# Reading a Nanobody Interface: A Flagellar Rod Protein as Target

## The target and its site

The target is FlgC from *Methylobacterium*, a rod protein of the bacterial flagellar basal body; the sequence used may be one domain of it.

Target sequence: MGEVTGRDLAIGGMRVQAARLRVIMENLANAESTAATPGGDPYRRRHVLFEPVGEDPSPRLRVAANTSAFPLRRMADHPAADAAGLVKLPNVNSVAETMDLRNAIGAYQKNLDVVSAFERIEQATIDVLKA

The binder is a nanobody, a single antibody domain that reaches its target mainly through three loops, CDR1 to CDR3.

Starting binder sequence: QVKLEESGGGLVQAGGSLRLSCAASERADRVGLMAWFRQAPGAEREFVAVIIWRGNPTYYADSVKGRFTISRDNAKVTVYLQMNNLKREDTAVYFCAVDVFGDSRTGRPDFLYWGQGTQVTVSS

Here is the predicted structure of the unmutated complex.
Amino acid sequence: MGEVTGRDLAIGGMRVQAARLRVIMENLANAESTAATPGGDPYRRRHVLFEPVGEDPSPRLRVAANTSAFPLRRMADHPAADAAGLVKLPNVNSVAETMDLRNAIGAYQKNLDVVSAFERIEQATIDVLKA
Amino acid sequence: QVKLEESGGGLVQAGGSLRLSCAASERADRVGLMAWFRQAPGAEREFVAVIIWRGNPTYYADSVKGRFTISRDNAKVTVYLQMNNLKREDTAVYFCAVDVFGDSRTGRPDFLYWGQGTQVTVSS
Repeated sequence: MGEVTGRDLAIGGMRVQAARLRVIMENLANAESTAATPGGDPYRRRHVLFEPVGEDPSPRLRVAANTSAFPLRRMADHPAADAAGLVKLPNVNSVAETMDLRNAIGAYQKNLDVVSAFERIEQATIDVLKA
Repeated sequence: QVKLEESGGGLVQAGGSLRLSCAASERADRVGLMAWFRQAPGAEREFVAVIIWRGNPTYYADSVKGRFTISRDNAKVTVYLQMNNLKREDTAVYFCAVDVFGDSRTGRPDFLYWGQGTQVTVSS
């Protein structure tokens, strides 16, 4: 069994949350990114999947596209409108993404607090040994 | 409500450098993160770099690692993007974003604000 410390888990957690932050922000940045061509597909929401790698505290990360249907809106003058005047809109729910963003920031900060706590304990031990 | 002022864009030859700046009209203790995105014509907005305000950890897109550096000035609530060894593929409009905590006392919601963008053009 490999050795994994609480500090190592917290560092791994920070990397996971950073990857989530990036993808969430990309979804928010493209929440209104429609196609350039008639009837074309807009931006498709993405999400992070993670897969454990043995006892590595940092799982392998993969970005996958959301397969849910695109909302449709009638916008006949729009460059992405099909023959019926319908435009496909990104399957991004901005309210849900904003909540996820806040959660990812919070989770990142909690892991950082754990790393900081280990660093303070290590410094206090060093200070005692120097006395 | 929150205003973002981007600056520093322009025309530069390949291999050159530019430094982008973005100042937020917000209190530093209300900022969760600031980030840079870019958008080339006909493309989706692409993540470039982010700095999480507390602790200053930074993350970069693979395409810019080692060439770009994000940093901040807490007192000015300003984020910077130092872009070195610029390539033609870096040509885009660069957007600043800021995550601002809500305030239940005033009813302000959590919100991610975007700047107007600044053009960076890399010529051969």

Residues are numbered sequentially along each chain, not by an antibody scheme. All structures here were modelled, and whether each mutation raised, lowered or preserved binding was likewise judged by computation, not by experiment.

The modelled site lies mostly on two target helical stretches. One runs from M14 to N30 and offers A18, L21, M25, L28 and A29. The other runs from T98 to D113 and offers L101, I105 and Y108, with R102, Q109 and D113 as polar or charged partners. Y43 and R46 add a small patch at the edge.

In the starting design, CDR1 and CDR2 covered the greasy middle. The binder's L33 lay against M25 and I105, I52 against L21 and Y108, and Y59 against A18 and Y108, with a hydrogen bond to Y108. In CDR3, D99 and D110 formed salt bridges with the target's R102. Framework residues joined in too: E44 paired with R46, while F37, R45, F47 and W114 lined the first helix.

Each round below tested mutations on the working design, meaning the best design so far. Before reading each outcome, try to guess it.

## 1. I to V at 52, V to W at 100, F to W at 101

Binder I52, in CDR2, touched the target's L21 and Y108. In CDR3, the backbone of V100 hydrogen-bonded to R102, and the ring of F101 rested on that same arginine.

Carrying these three mutations, the binder was, in relation to the working design, impaired in predicted binding. The working design stayed as it was. The model gave no reliable placement for the new side chains, so no contacts can be compared. Two bulky tryptophans side by side may have been hard to fit near R102, though the trio cannot be separated.

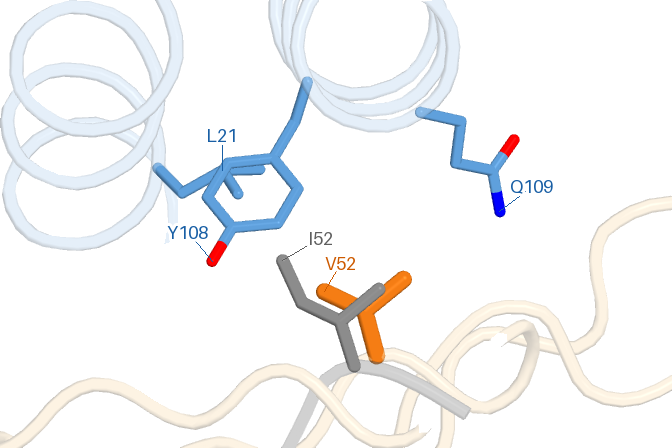
Close-up of I to V at position 52, with the old side chain in gray, the new one in orange and target residues L21, Y108 and Q109 in blue. Here and below, any dashes link polar atoms that lie close in one sampled model; the text goes by what most predictions agree on, which may be fewer bonds.

## 2. R to G at 54, P to I at 57

Both positions are in CDR2. R54 lay along the target's Q109, and P57 sat against Y108.

Annotation // R to G at 54 with P to I at 57 // probably a worse binder, by prediction. The working design was kept. The variant's pose was too uncertain to read contacts from. Glycine has no side chain with which to reach Q109, which may have contributed, but the effect of isoleucine was not tested separately.

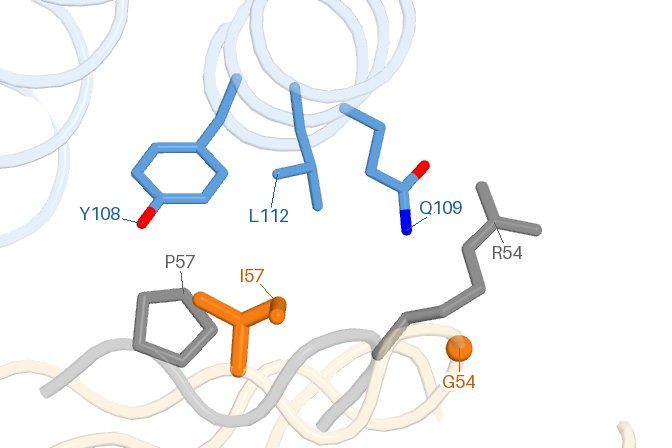
Close-up of P to I at position 57 and R to G at position 54, with target residues Y108, Q109 and L112.

## 3. R to K at 54, P to Y at 57, Y to R at 59

This round changed three CDR2 residues. R54 touched Q109 and P57 touched Y108. Y59 did more, resting on A18 and Y108 and hydrogen-bonding to Y108.

Introduced into this binder, the three mutations were predicted to be a large setback for binding. The working design did not change. Again the model settled on no dependable pose. A likely factor is that arginine at 59 put a charge where an aromatic ring had rested on A18 and Y108, but the other two mutations may share the blame.

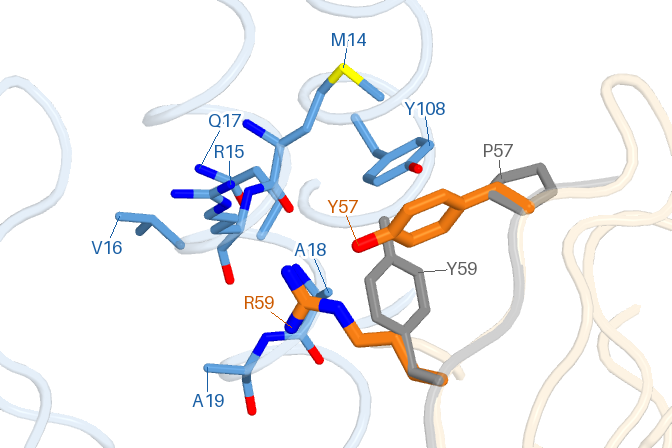
Close-up of Y to R at position 59 and P to Y at position 57, laid onto the earlier design's pose, with target residues including M14, A18 and Y108.

## 4. A to I at 35, Y to P at 59, F to Y at 101

A35, in CDR1, only grazed the target's M25. Y59 held its place against A18 and Y108, hydrogen bond included, and F101 rested on R102.

If these three mutations are applied to the binder, predicted binding will go down. The working design was retained. No trustworthy contacts were modelled for the variant. Proline at 59 has neither an aromatic ring nor a side-chain hydrogen-bonding group, so it could not stand in for tyrosine; how much that mattered beside the other two changes is unknown.

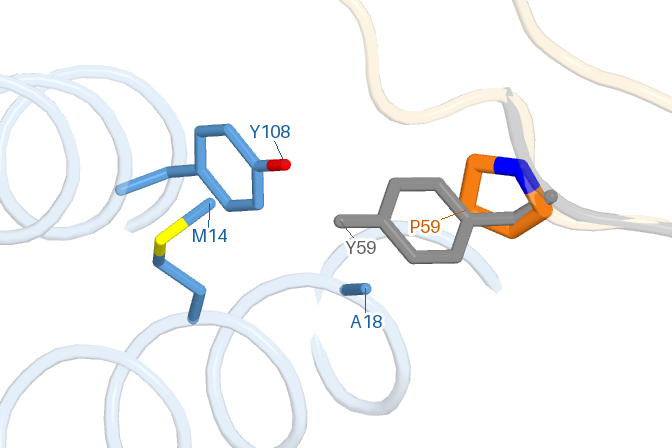
Close-up of Y to P at position 59, laid onto the earlier design's pose, with target residues M14, A18 and Y108.

## 5. A to N at 35, R to A at 54, V to D at 100

A35 grazed M25, R54 touched Q109, and V100 made its backbone hydrogen bond to R102.

Carrying this trio, the binder was, in relation to the working design, impaired in predicted binding. The working design carried on unaltered. The variant's placement was unreliable. Alanine at 54 is too short to replace arginine's reach towards Q109, and asparagine brought polarity next to the greasy M25; either could have contributed.

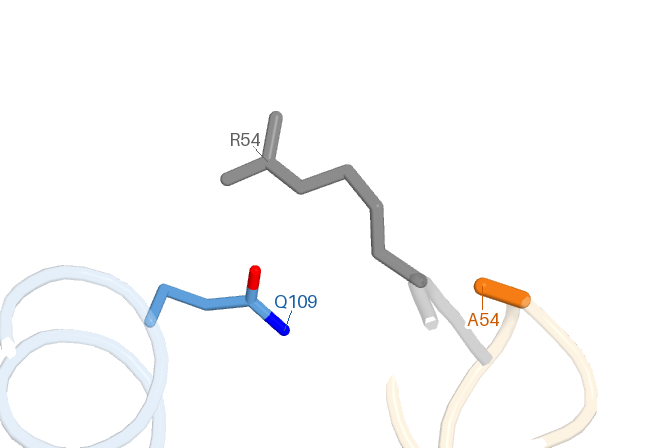
Close-up of R to A at position 54, laid onto the earlier design's pose, with target residue Q109.

## 6. L to Y at 33, I to L at 52

These residues sat in the greasy middle of the site. L33 lay against M25 and I105, and I52 against L21 and Y108.

Annotation // L to Y at 33 with I to L at 52 // probably a much worse binder, by prediction. The working design remained in place. No firm pose emerged. Leucine closely resembles isoleucine, so the larger, more polar tyrosine at 33 is the more natural suspect, though this round did not isolate it.

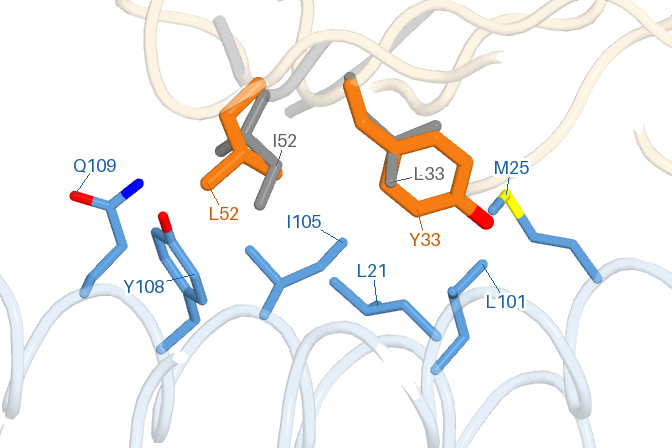
Close-up of L to Y at position 33 and I to L at position 52, laid onto the earlier design's pose, with target residues including L21, M25, I105 and Y108.

## 7. I to R at 52

This was a single mutation. I52 touched L21 and Y108 with a compact, greasy side chain.

Introduced into this binder, I to R at position 52 was predicted to be a large setback for binding. The working design was left alone. The model could not place the arginine with confidence. The likely reason is that a long, charged side chain suits poorly a spot that had been filled by a hydrophobic one.

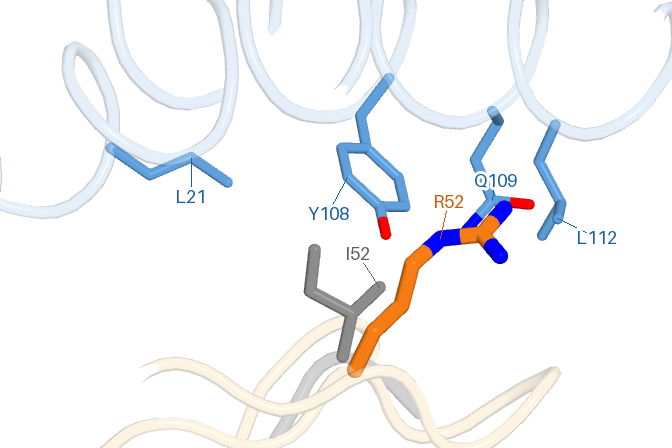
Close-up of I to R at position 52, laid onto the earlier design's pose, with target residues L21, Y108, Q109 and L112.

## 8. I to Q at 52, P to T at 57, L to G at 112

I52 touched L21 and Y108, P57 touched Y108, and L112, in CDR3, rested on L28.

If these mutations are applied to the binder, predicted binding will stay roughly flat. With no gain, the working design was not replaced. Here the binder was modelled in a different pose: Q52 and T57 both met M25, while G112 had no lasting contact with the target. Because the whole arrangement moved, the result says little about how these residues would behave in the original pose.

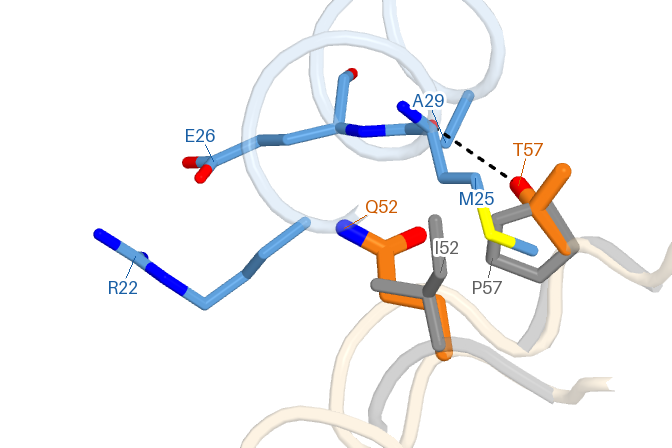
Close-up of I to Q at position 52 and P to T at position 57, with the old binder laid onto the new pose and target residues R22, M25, E26 and A29.

## 9. V to I at 50, R to I at 54, D to N at 110

V50 touched M25, and R54 touched Q109. D110, in CDR3, rested on R102 and formed a salt bridge with it.

Carrying these mutations, the binder was, in relation to the working design, impaired in predicted binding. The working design stood. No confident contacts were available. Asparagine is uncharged and cannot keep a salt bridge with R102, a plausible part of the loss, but the round does not single it out.

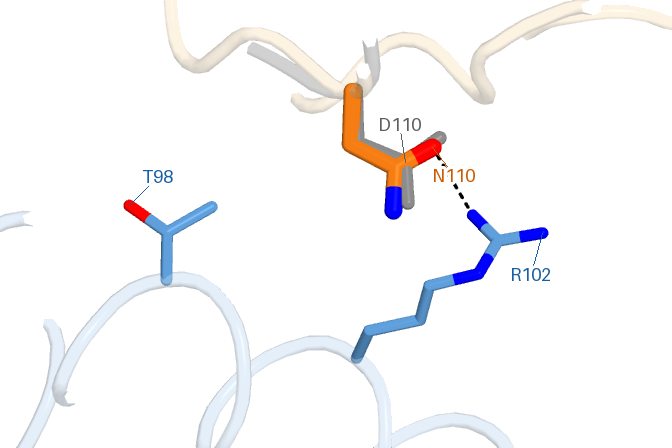
Close-up of D to N at position 110, with target residues T98 and R102.

## 10. F to R at 111

F111, in CDR3, only brushed the target's R102.

Annotation // F to R at 111 // probably a better binder, by prediction. The mutation was carried forward into a new working design. R111 made just a slight contact with T98. One marginal contact had replaced another, so the contacts do not explain the gain.

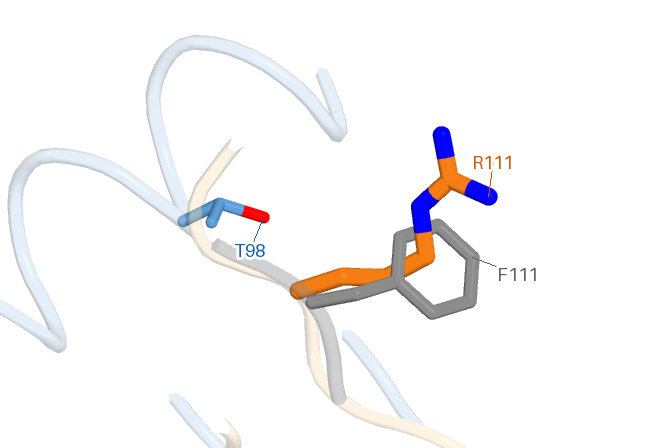
Close-up of F to R at position 111, with target residue T98.

## 11. I to L at 52, D to F at 99, R to E at 105

In the working design I52 still covered L21 and Y108. D99 touched L101 and I105 and formed a salt bridge with R102. R105, also in CDR3, had no lasting target contact.

Introduced into this binder, the three mutations were predicted to be a large improvement for binding, and all were carried forward. L52 kept the contacts of I52, and E105 still met nothing steadily. F99 gave up the salt bridge but lay against L101, R102 and I105, while F47 lost its contact with M25. A greasy ring probably suits L101 and I105 better than a charged aspartate, though the three mutations arrived together.

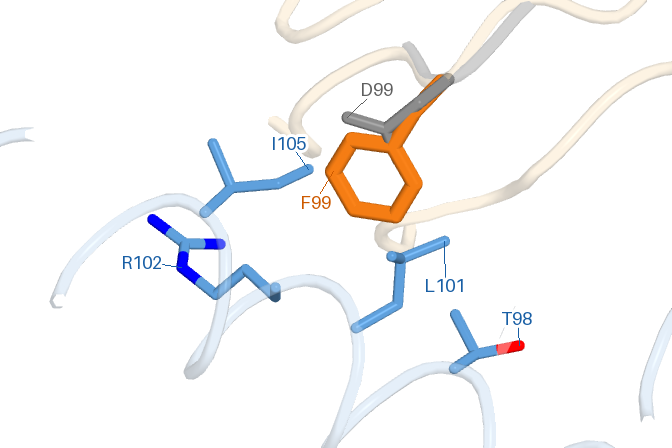
Close-up of D to F at position 99, with target residues T98, L101, R102 and I105.

## 12. R to P at 54, F to L at 101, L to Y at 112

By now R54 touched Q109 and also formed a salt bridge with D113. F101 rested on R102, and L112 touched M25, L28 and L101.

If these mutations are applied to the binder, predicted binding will go down by a large margin. The working design was unchanged. P54 merely skimmed Q109 and the salt bridge was gone. L101 still met R102, Y112 lost M25, and F47 regained it. The loss of arginine's charge and reach at 54 offers a reasonable partial explanation.

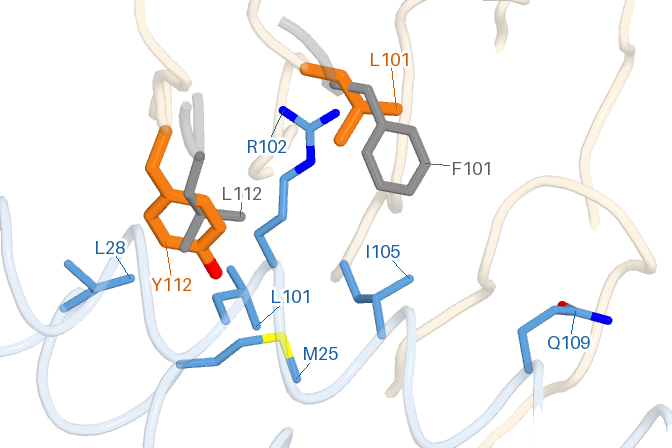
Close-up of L to Y at position 112 and F to L at position 101, with target residues including M25, L28, L101 and R102.

## 13. L to I at 52, R to Y at 54

L52 covered L21 and Y108; this mutation restored the original isoleucine. R54 touched Q109 and held its salt bridge with D113.

Carrying both mutations, the binder was, in relation to the working design, improved in predicted binding. Both were carried forward. I52 kept the same two contacts. Y54 rested on Q109, L112 and D113 and replaced the salt bridge with a hydrogen bond to D113. Tyrosine's mix of aromatic surface and polar group may suit this mixed patch, but the isoleucine could have helped as well.

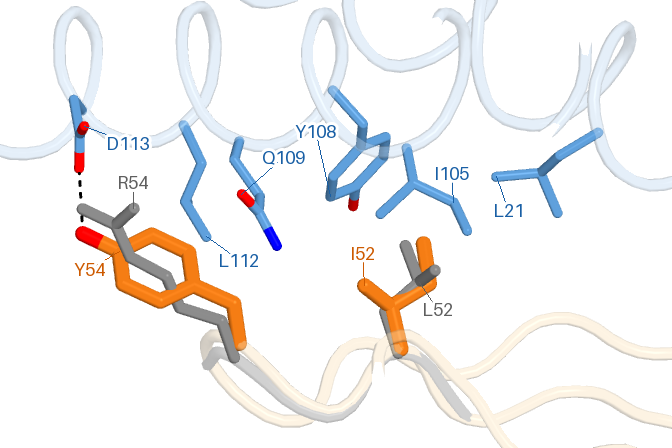
Close-up of R to Y at position 54 and L to I at position 52, with target residues including L21, Y108, Q109, L112 and D113.

## 14. F to S at 99

This single mutation tested the aromatic ring that touched L101, R102 and I105.

Annotation // F to S at 99 // probably a worse binder, by prediction. The working design kept its phenylalanine. S99 made only faint contact with L101 and I105 and none with R102. Serine is small and polar, so it probably left this greasy surface poorly covered.

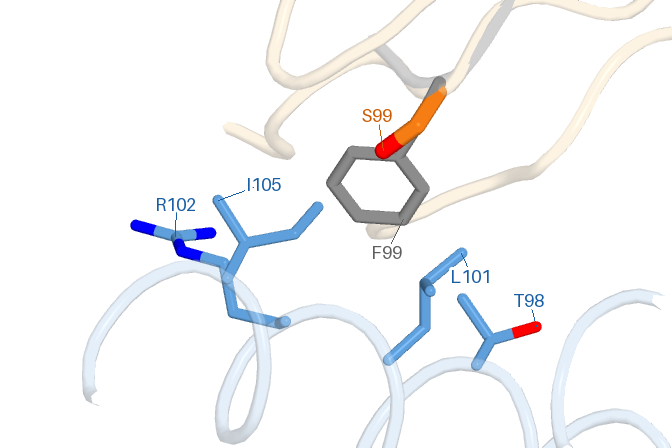
Close-up of F to S at position 99, with target residues T98, L101, R102 and I105.

## 15. I to L at 52, Y to R at 54, L to F at 112

I52 covered L21 and Y108. Y54 touched Q109, L112 and D113 and hydrogen-bonded to D113. L112 of the binder met M25, L28 and L101.

Introduced into this binder, the trio was predicted to be a setback for binding, so the working design stayed. L52 and F112 kept the contacts of their predecessors. R54 regained the salt bridge with D113 but lost L112 of the target. That narrower contact may account for some of the drop; the part played by F112 is unclear.

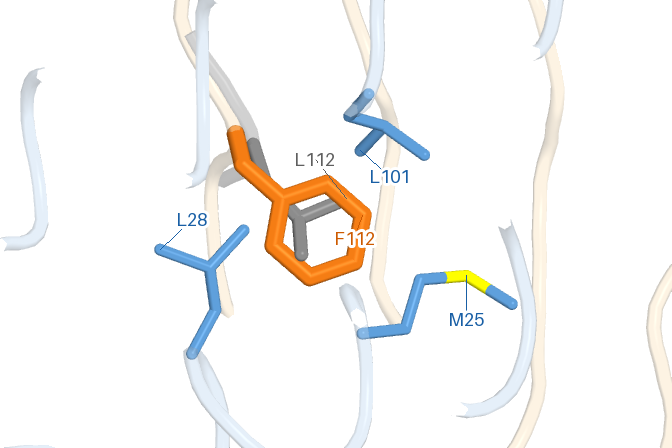
Close-up of L to F at position 112, with target residues M25, L28 and L101.

## The final design

The overall best was the design from round 13, predicted to bind far better than the start. It differs from the start by R to Y at 54, D to F at 99, R to E at 105 and F to R at 111.

Final binder sequence: QVKLEESGGGLVQAGGSLRLSCAASERADRVGLMAWFRQAPGAEREFVAVIIWYGNPTYYADSVKGRFTISRDNAKVTVYLQMNNLKREDTAVYFCAVFVFGDSETGRPDRLYWGQGTQVTVSS

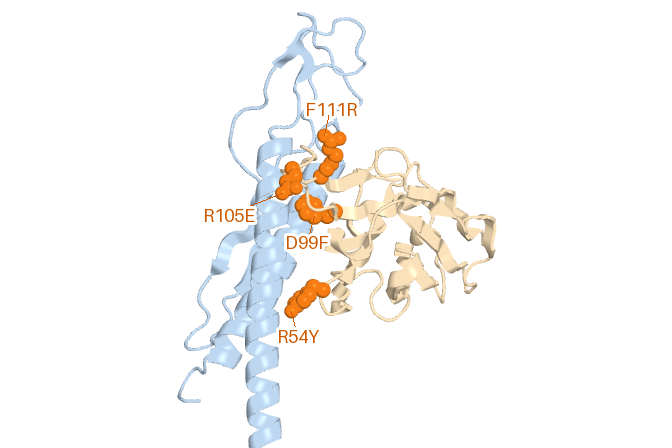
The whole final complex, with the target in pale blue, the binder in pale orange and the side chains that differ from the start as orange spheres.

## What this target wants from a binder

The predictions favor a greasy centre with polar contacts around it. At binder position 52, isoleucine or leucine fits against L21 and Y108, and arginine there was strongly disfavored on its own. At 99, a phenylalanine against L101 and I105 is the best-supported choice, since serine alone weakened predicted binding.

At 54, the side chain should reach Q109 and D113. Tyrosine is favored and arginine is a workable second, while glycine, alanine, lysine, isoleucine and proline all appeared in losing combinations. Arginine at 111 helped on its own, for reasons the contacts do not show.

Other advice is more tentative, because the mutations came in groups. Keeping L33, Y59, F101 and D110 is sensible: each touches the target, and every replacement tried there sat in a losing set. Leucine at 112 also looks sound, with tyrosine and phenylalanine both in losing sets and glycine seen only in a shifted pose. Above all, the predictions advise against putting charge into the greasy centre or trimming away side chains that cover it.